# Designing a minibinder for the S1 domain of polyribonucleotide nucleotidyltransferase

The target is the S1 motif domain of *Acidovorax ebreus* polyribonucleotide nucleotidyltransferase.

Target sequence: GKVYEGPVTKILDFGALINLLPGKDGLLHISQIAHERVEKVGDYLQEGQVVKVKVLETDDKGRVKLSMK

Starting binder: PLTLRSIFLEAADRARRRAGPRARAVVRTLRQMAEQADLVGDDALEILRGVRRSYTSPTNRRIMRRVIRDVRVRLRELRAEEAAAARRRRRRRN

Predicted complex (target, then binder):
């Protein structure tokens, strides 16, 4: 998948939103943050943090699933 | 109308009524999912199960187990309604 770099826009209980392009956020699922078990997203990420993510898939509705692994 | 957002909000309200303040963490997750329903999409149950696994509190795990059961039923109903609507649109052209 294609690699993007963008800021964390929102921390969620199940992951984080990452801004990929203007007006386009993707979901980084908690299971995709690190190879070890992540119990709290906020322990690894914070709002405003710029992260590098890979696109795992885009569905036919334009939803973008992301990974840091 | 029956949507992913309404299903999550309904489940949050039900959990709040059943368990009161003890449901705070579960309600927060469901409200976040409602807010991000478009990005959650078909992953709703996978996400809820993952959050449940992350809980250390037996109370949170128990509350979420019930929520997952409720949401599963309502998702099945949503998918059936979507399929029926799609068939109605095709038939209207005859």
């Amino acid at each position: 998948g294609k690699v993007y770099e963008g800021p964390v826009t929102k921390i969620l209980d199940f992951g984080a939103l990452i801004n990929l392009l203007p007006g386009k956020d993707g979901l980084l699922h908690i299971s995709q943050i690190a190879h070890e078990r992540v119990e709290k997203v906020g322990d690894y990420l914070q709002e405003g943090q710029v992260v590098k993510v890979k696109v795992l898939e885009t569905d036919d509705k334009g939803r973008v699933k992301l990974s840091m692994k | 109308p029956l949507t992913l957002r309404s299903i999550f909000l309904e489940a949050a309200d039900r959990a709040r009524r059943r368990a009161g303040p003890r449901a705070r963490a579960v309600v927060r997750t469901l409200r976040q999912m409602a807010e991000q329903a478009d990005l959650v999409g078909d992953d709703a149950l996978e996400i809820l199960r993952g959050v449940r696994r992350s809980y250390t509190s037996p109370t949170n795990r128990r509350i979420m187990r019930r929520v997952i059961r409720d949401v599963r039923v309502r998702l099945r109903e949503l998918r059936a309604e979507e399929a029926a609507a799609a068939r109605r649109r095709r038939r209207r052209r005859n």

All structures and binding effects here are predicted by computation, not measured.

## The end of helix 3

Q: Step 1 makes S54Y in the starting binder, the first baseline. S54 grazes the target's R37 and E39. What happens?

A: The edit is computed to be strongly unfavorable. The binder can no longer be placed reliably, perhaps because the ring crowds this target loop.

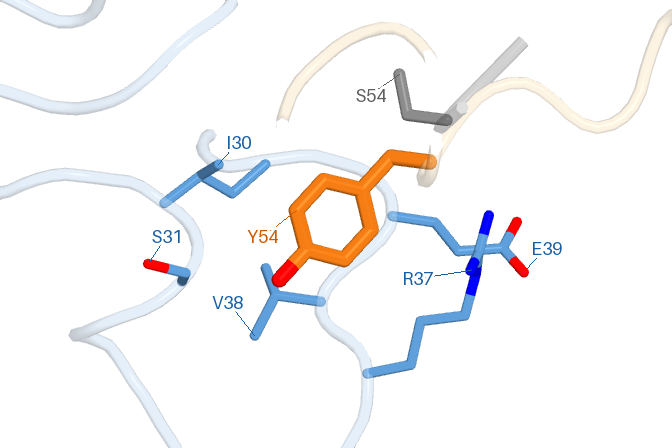
S54Y near target R37, V38 and E39, with the old side chain gray, the new one orange and target residues blue. The close-ups each come from a single predicted structure, whose polar contacts are dashed; some don't hold up in repeat predictions, and the text doesn't count them.

## Helix 2 and its neighbors

Q: Step 2 tries E35P/L39I. Binder E35 brushes target K10, while L39 lightly touches target L17, D25, L27 and R63. How does the pair fare?

A: It scores far below the baseline, with no dependable binding pose. Proline may disrupt helix 2, but the two edits cannot be separated.

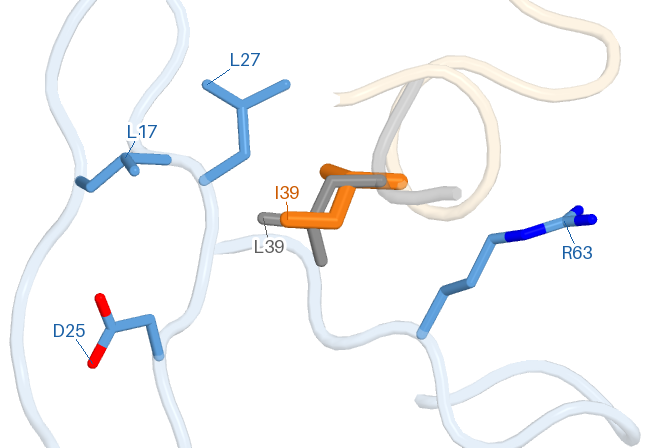
L39I, overlaid on the baseline pose, with target L17, D25, L27 and R63.

Q: Step 3 changes that same loosely touching leucine alone, with L39K. What does lysine do?

A: It brings a large predicted loss and an uncertain pose. A positive charge may sit poorly among the target's leucines and R63, despite the nearby D25.

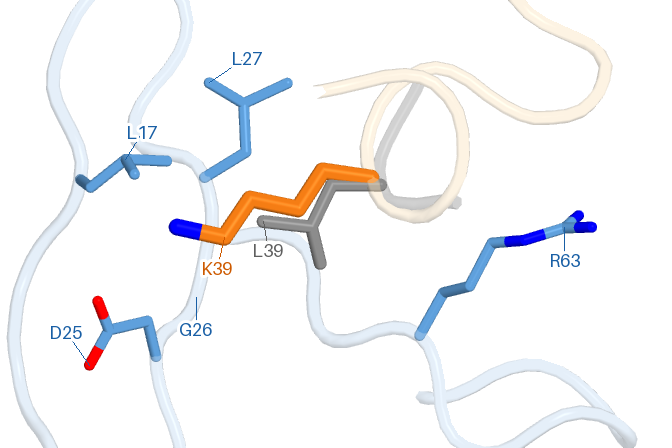
L39K, overlaid on the baseline pose, with target L17, D25, G26, L27 and R63.

Q: Step 4 is T29Q/V51W. Binder T29 packs against and hydrogen-bonds to target D13, and V51 rests on target F14. What is the effect?

A: The predicted effect is strongly negative, and no clear pose emerges. Either larger side chain might overfill a close contact.

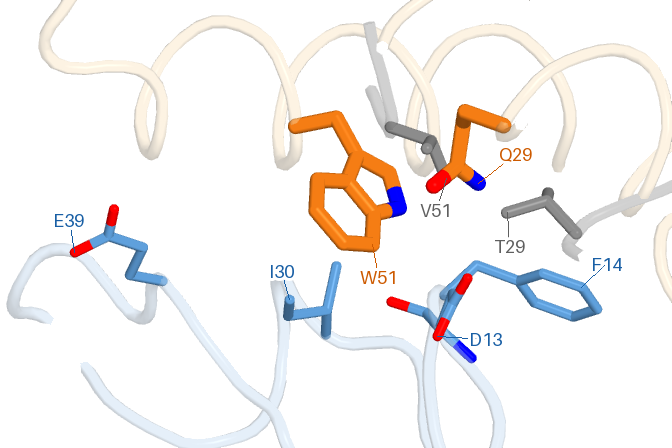
T29Q/V51W with target D13, F14, I30 and E39.

Q: Step 5, T29R, replaces only the threonine bonded to target D13. How does arginine compare?

A: It scores far below the baseline, leaving the placement unresolved. Although arginine can pair with aspartate, this spot probably needs a short side chain, which would also fit step 4.

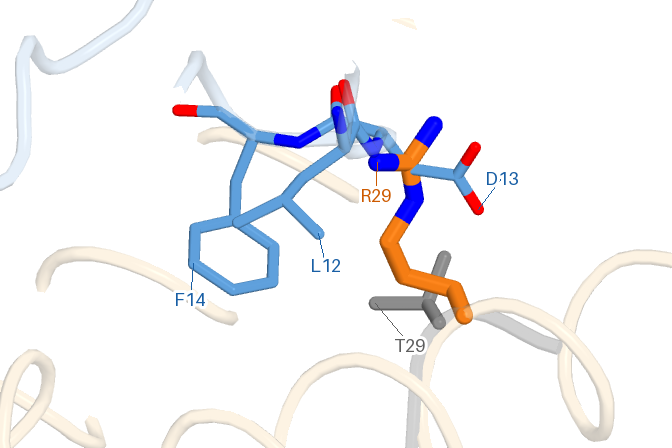
T29R, overlaid on the baseline pose, with target L12, D13 and F14.

Q: Step 6 makes Q32F. Binder Q32 lies against target L12 and D13 and hydrogen-bonds to the D13 backbone. What follows?

A: A large predicted loss follows, without a trustworthy pose. Phenylalanine cannot donate that hydrogen bond, a likely cause.

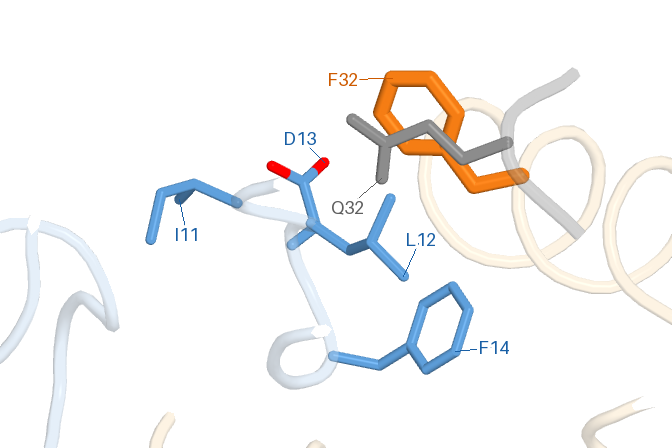
Q32F with target I11, L12, D13 and F14.

Q: Step 7, Q32Y/D43N, changes that glutamine along with binder loop residue D43, which forms a salt bridge with target K65. What is the result?

A: The pair is computed to be highly unfavorable, and its pose is doubtful. Tyrosine probably cannot reproduce glutamine's bonding geometry, and asparagine lacks the bridge's charge. Either could matter.

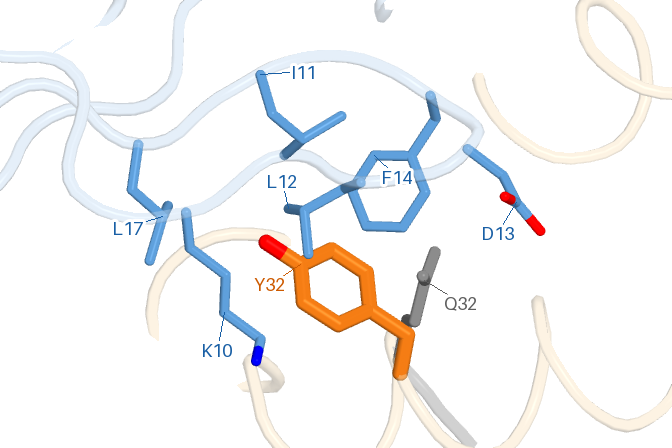
Q32Y, overlaid on the baseline pose, with target K10, L12, D13, F14 and L17.

Q: Step 8 tries Q32L/D38E. Besides Q32's hold on target L12 and D13, this involves binder D38, whose backbone hydrogen-bonds to target R63. Where does it land?

A: It scores far below the baseline, with no settled pose. Leucine is near glutamine in size but lacks its amide, which may explain this, though D38E could contribute.

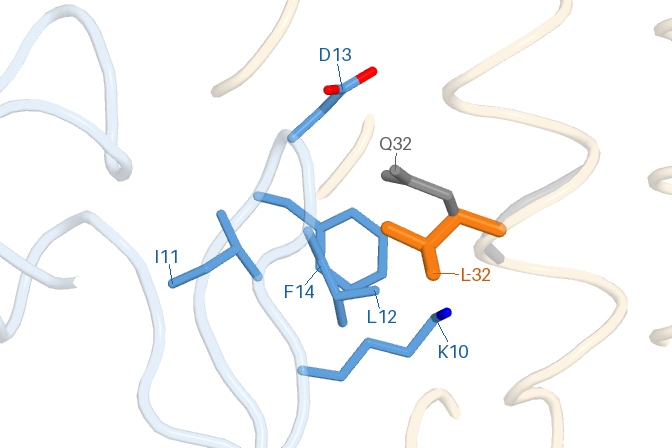
Q32L, overlaid on the baseline pose, with target L12, D13 and F14.

Q: Step 9 is D38Q/G41N. Binder D38 makes that backbone bond to target R63, which loop residue G41 only skims. What changes?

A: The predicted effect is about neutral, so the baseline stays. Q38 keeps the backbone bond, which needs no particular side chain, and N41 hydrogen-bonds to target D59. Binder Q36 gains contact with target F14, while binder R53 loses its backbone bond to target R37. These shifts may cancel.

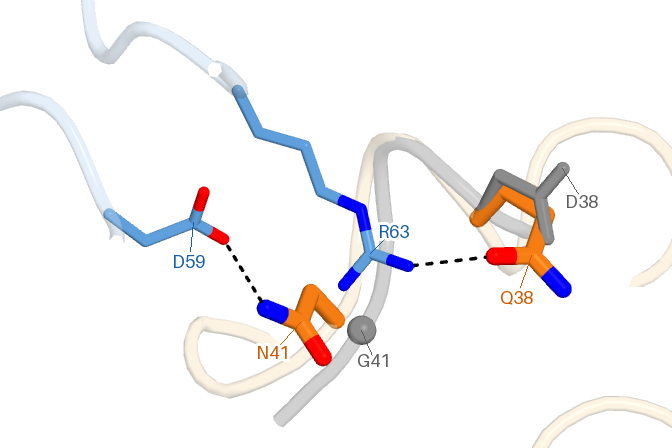
D38Q/G41N with target D59 and R63.

Q: Step 10 makes M33L, where the binder's methionine presses on target F14. How does one hydrophobic residue do in place of another?

A: The predicted loss is large, and the pose becomes unreliable. Methionine's flexible chain probably fits the ring in a way branched leucine cannot.

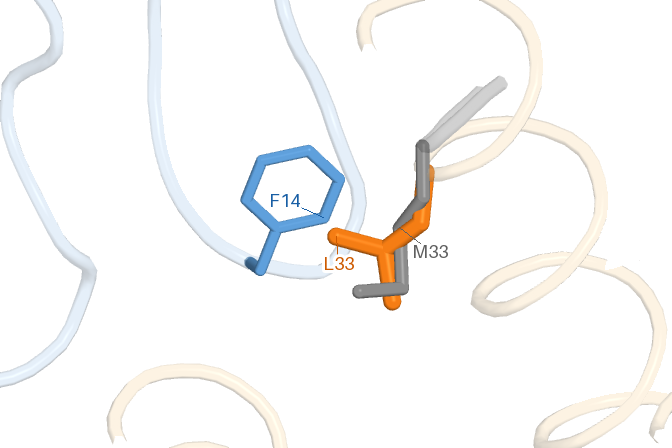
M33L with target F14.

Q: Step 11 tries L39M at the binder leucine that lightly touches target L17, D25, L27 and R63. What is the outcome?

A: It is a predicted gain, and L39M enters the baseline. M39 packs against target L17 and G26. An unbranched, uncharged chain seems to suit this surface, consistent with the isoleucine and lysine results. The Q36 and R53 shifts of step 9 recur, so they are unlikely to explain the gain.

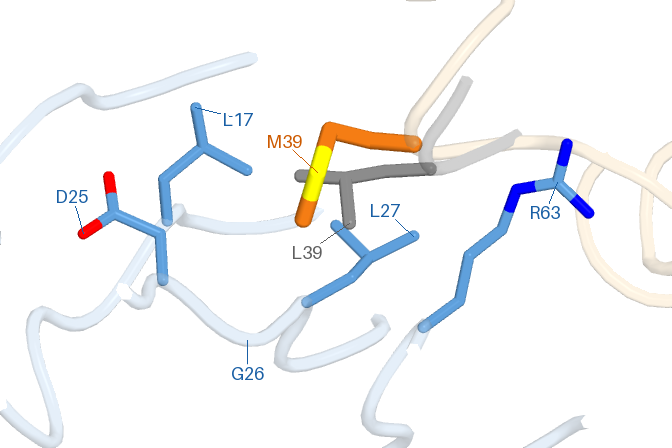
L39M with target L17, D25, G26, L27 and R63.

Q: Step 12 makes Q32I. Binder Q32 now contacts target L12, D13 and F14, still bonding to the D13 backbone. How does isoleucine fare?

A: It scores far below the new baseline, with no credible pose. Every replacement tried here lacks glutamine's amide, suggesting that hydrophobic contact cannot stand in for its hydrogen bond.

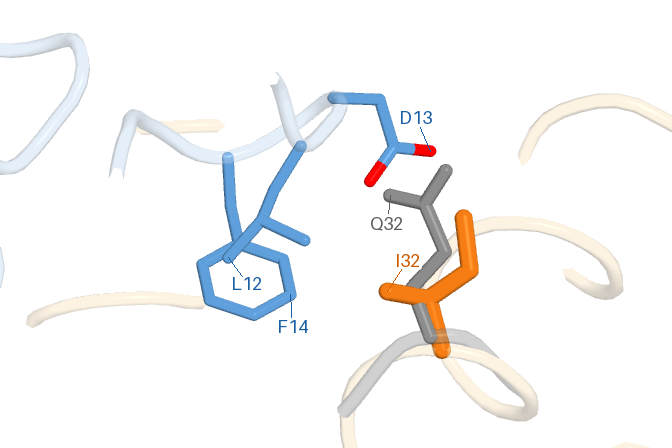
Q32I with target L12, D13 and F14.

Q: Step 13 is R28Y. Binder R28 lies against target D13 and forms a salt bridge with it. What does tyrosine do?

A: It is computed to be unfavorable. Y28 still touches D13, but the salt bridge goes, as does binder T29's backbone bond to D13. The positive charge probably matters here.

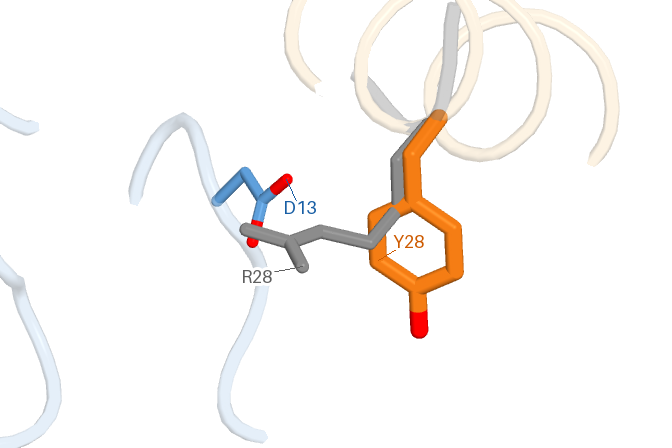
R28Y with target D13.

## The face of helix 3

Q: Step 14 tries E46Q/I47Q. Binder E46 forms a salt bridge with target K65. I47 packs against target F14 and H29, and its backbone bonds to H29. What happens?

A: The predicted effect is strongly negative. Q46 makes no lasting target contact, and Q47 keeps H29 but loses F14. Binder S54 gains contact with target I30, while T29 loses its backbone bond to target D13. The missing charge pair and hydrophobic contact are both plausible causes.

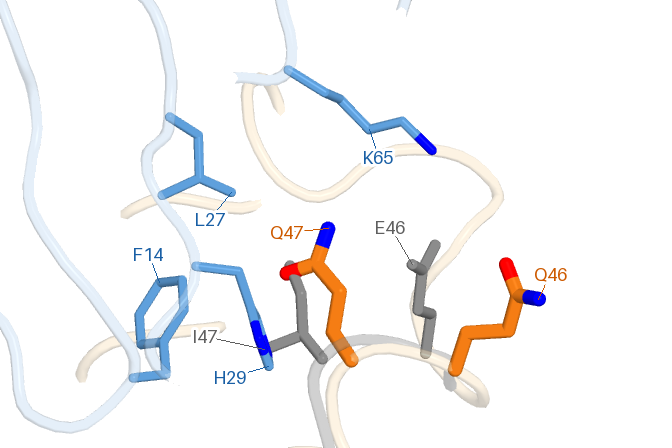
E46Q/I47Q with target F14, L27, H29 and K65.

Q: Step 15 is M33N/G50H. Binder M33 rests on target F14, and G50 just reaches target H29 and I30. How does it compare?

A: It scores far below the baseline and cannot be positioned with confidence. Asparagine may cover F14 poorly, or histidine may not fit where glycine sat.

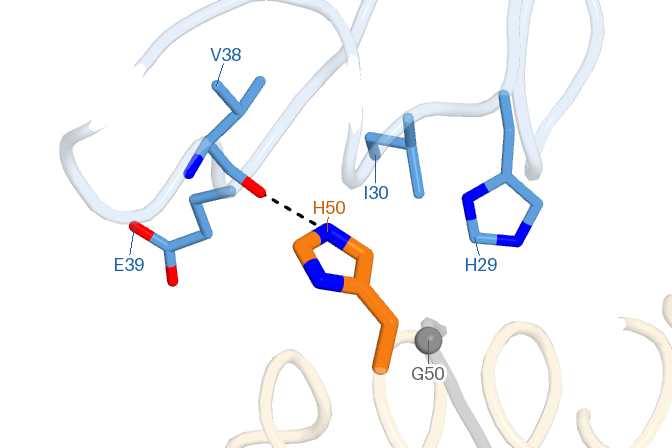
G50H with target H29, I30, V38 and E39.

## Helices 1, 2 and 4

Q: Step 16 makes F8L/Q36Y. Binder F8, in helix 1, has no lasting target contact, while Q36, in helix 2, touches target L12 and F14. What is the effect?

A: The pair is computed to be favorable, and both edits join the baseline. Y36 packs against target K10, L12 and L17, and binder D43 gains contact with target H29. L8 stays off the interface. A ring covering nonpolar strand side chains is the likelier explanation, but neither edit is tested alone.

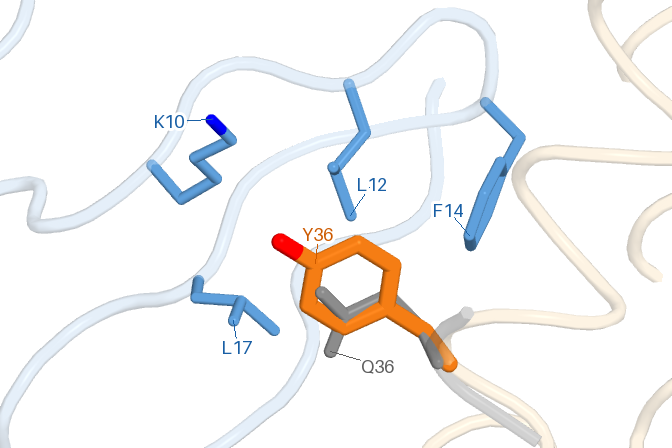
Q36Y with target K10, L12, F14 and L17.

Q: Step 17 tries N60K in helix 4, where the binder's asparagine makes no regular target contact. What results?

A: It scores about level with the baseline and is not kept. K60 also stays clear of the target, which probably explains the indifference.

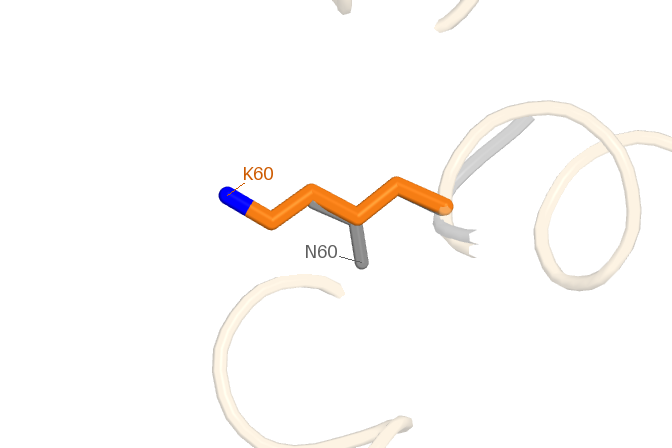
N60K, with no target residue near enough to draw.

## What the target wants

The best design carries F8L/Q36Y/L39M. It scores far above the start, with a confidently predicted interface.

Final binder: PLTLRSILLEAADRARRRAGPRARAVVRTLRQMAEYADMVGDDALEILRGVRRSYTSPTNRRIMRRVIRDVRVRLRELRAEEAAAARRRRRRRN

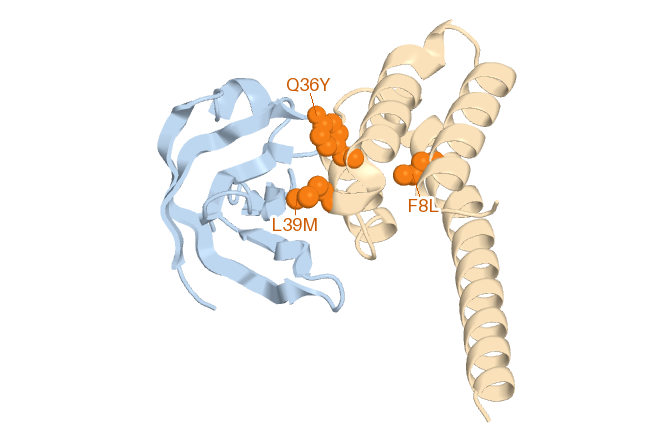
The final complex, with the target pale blue, the binder pale orange and changed side chains as orange spheres.

The predictions favor a hydrophobic cluster around target F14, supplied by binder M33, V40, I47 and V51. Around target D13, they favor a positive R28, a short, polar T29 and the amide of Q32. On the target's strands, they favor flexible, uncharged M39 against L17, D25 and G26, and probably aromatic Y36 over K10, L12 and L17.

At the edges, the model pairs binder E46 with target K65 and binder D43 with target H29. Binder T56 hydrogen-bonds to target E39, and the backbones of binder D38 and Y55 bond to target R63 and R37. Binder D42 sits near the like-charged target D59, an untested possible weakness.

The predictions disfavor hydrophobic replacements at binder position 32, long side chains at 29, leucine at 33, lysine at 39, and tyrosine at 28 or 54. Proline at 35, glutamines at 46 and 47, and bulk at 50 or 51 also look risky, though each is tried only alongside another edit.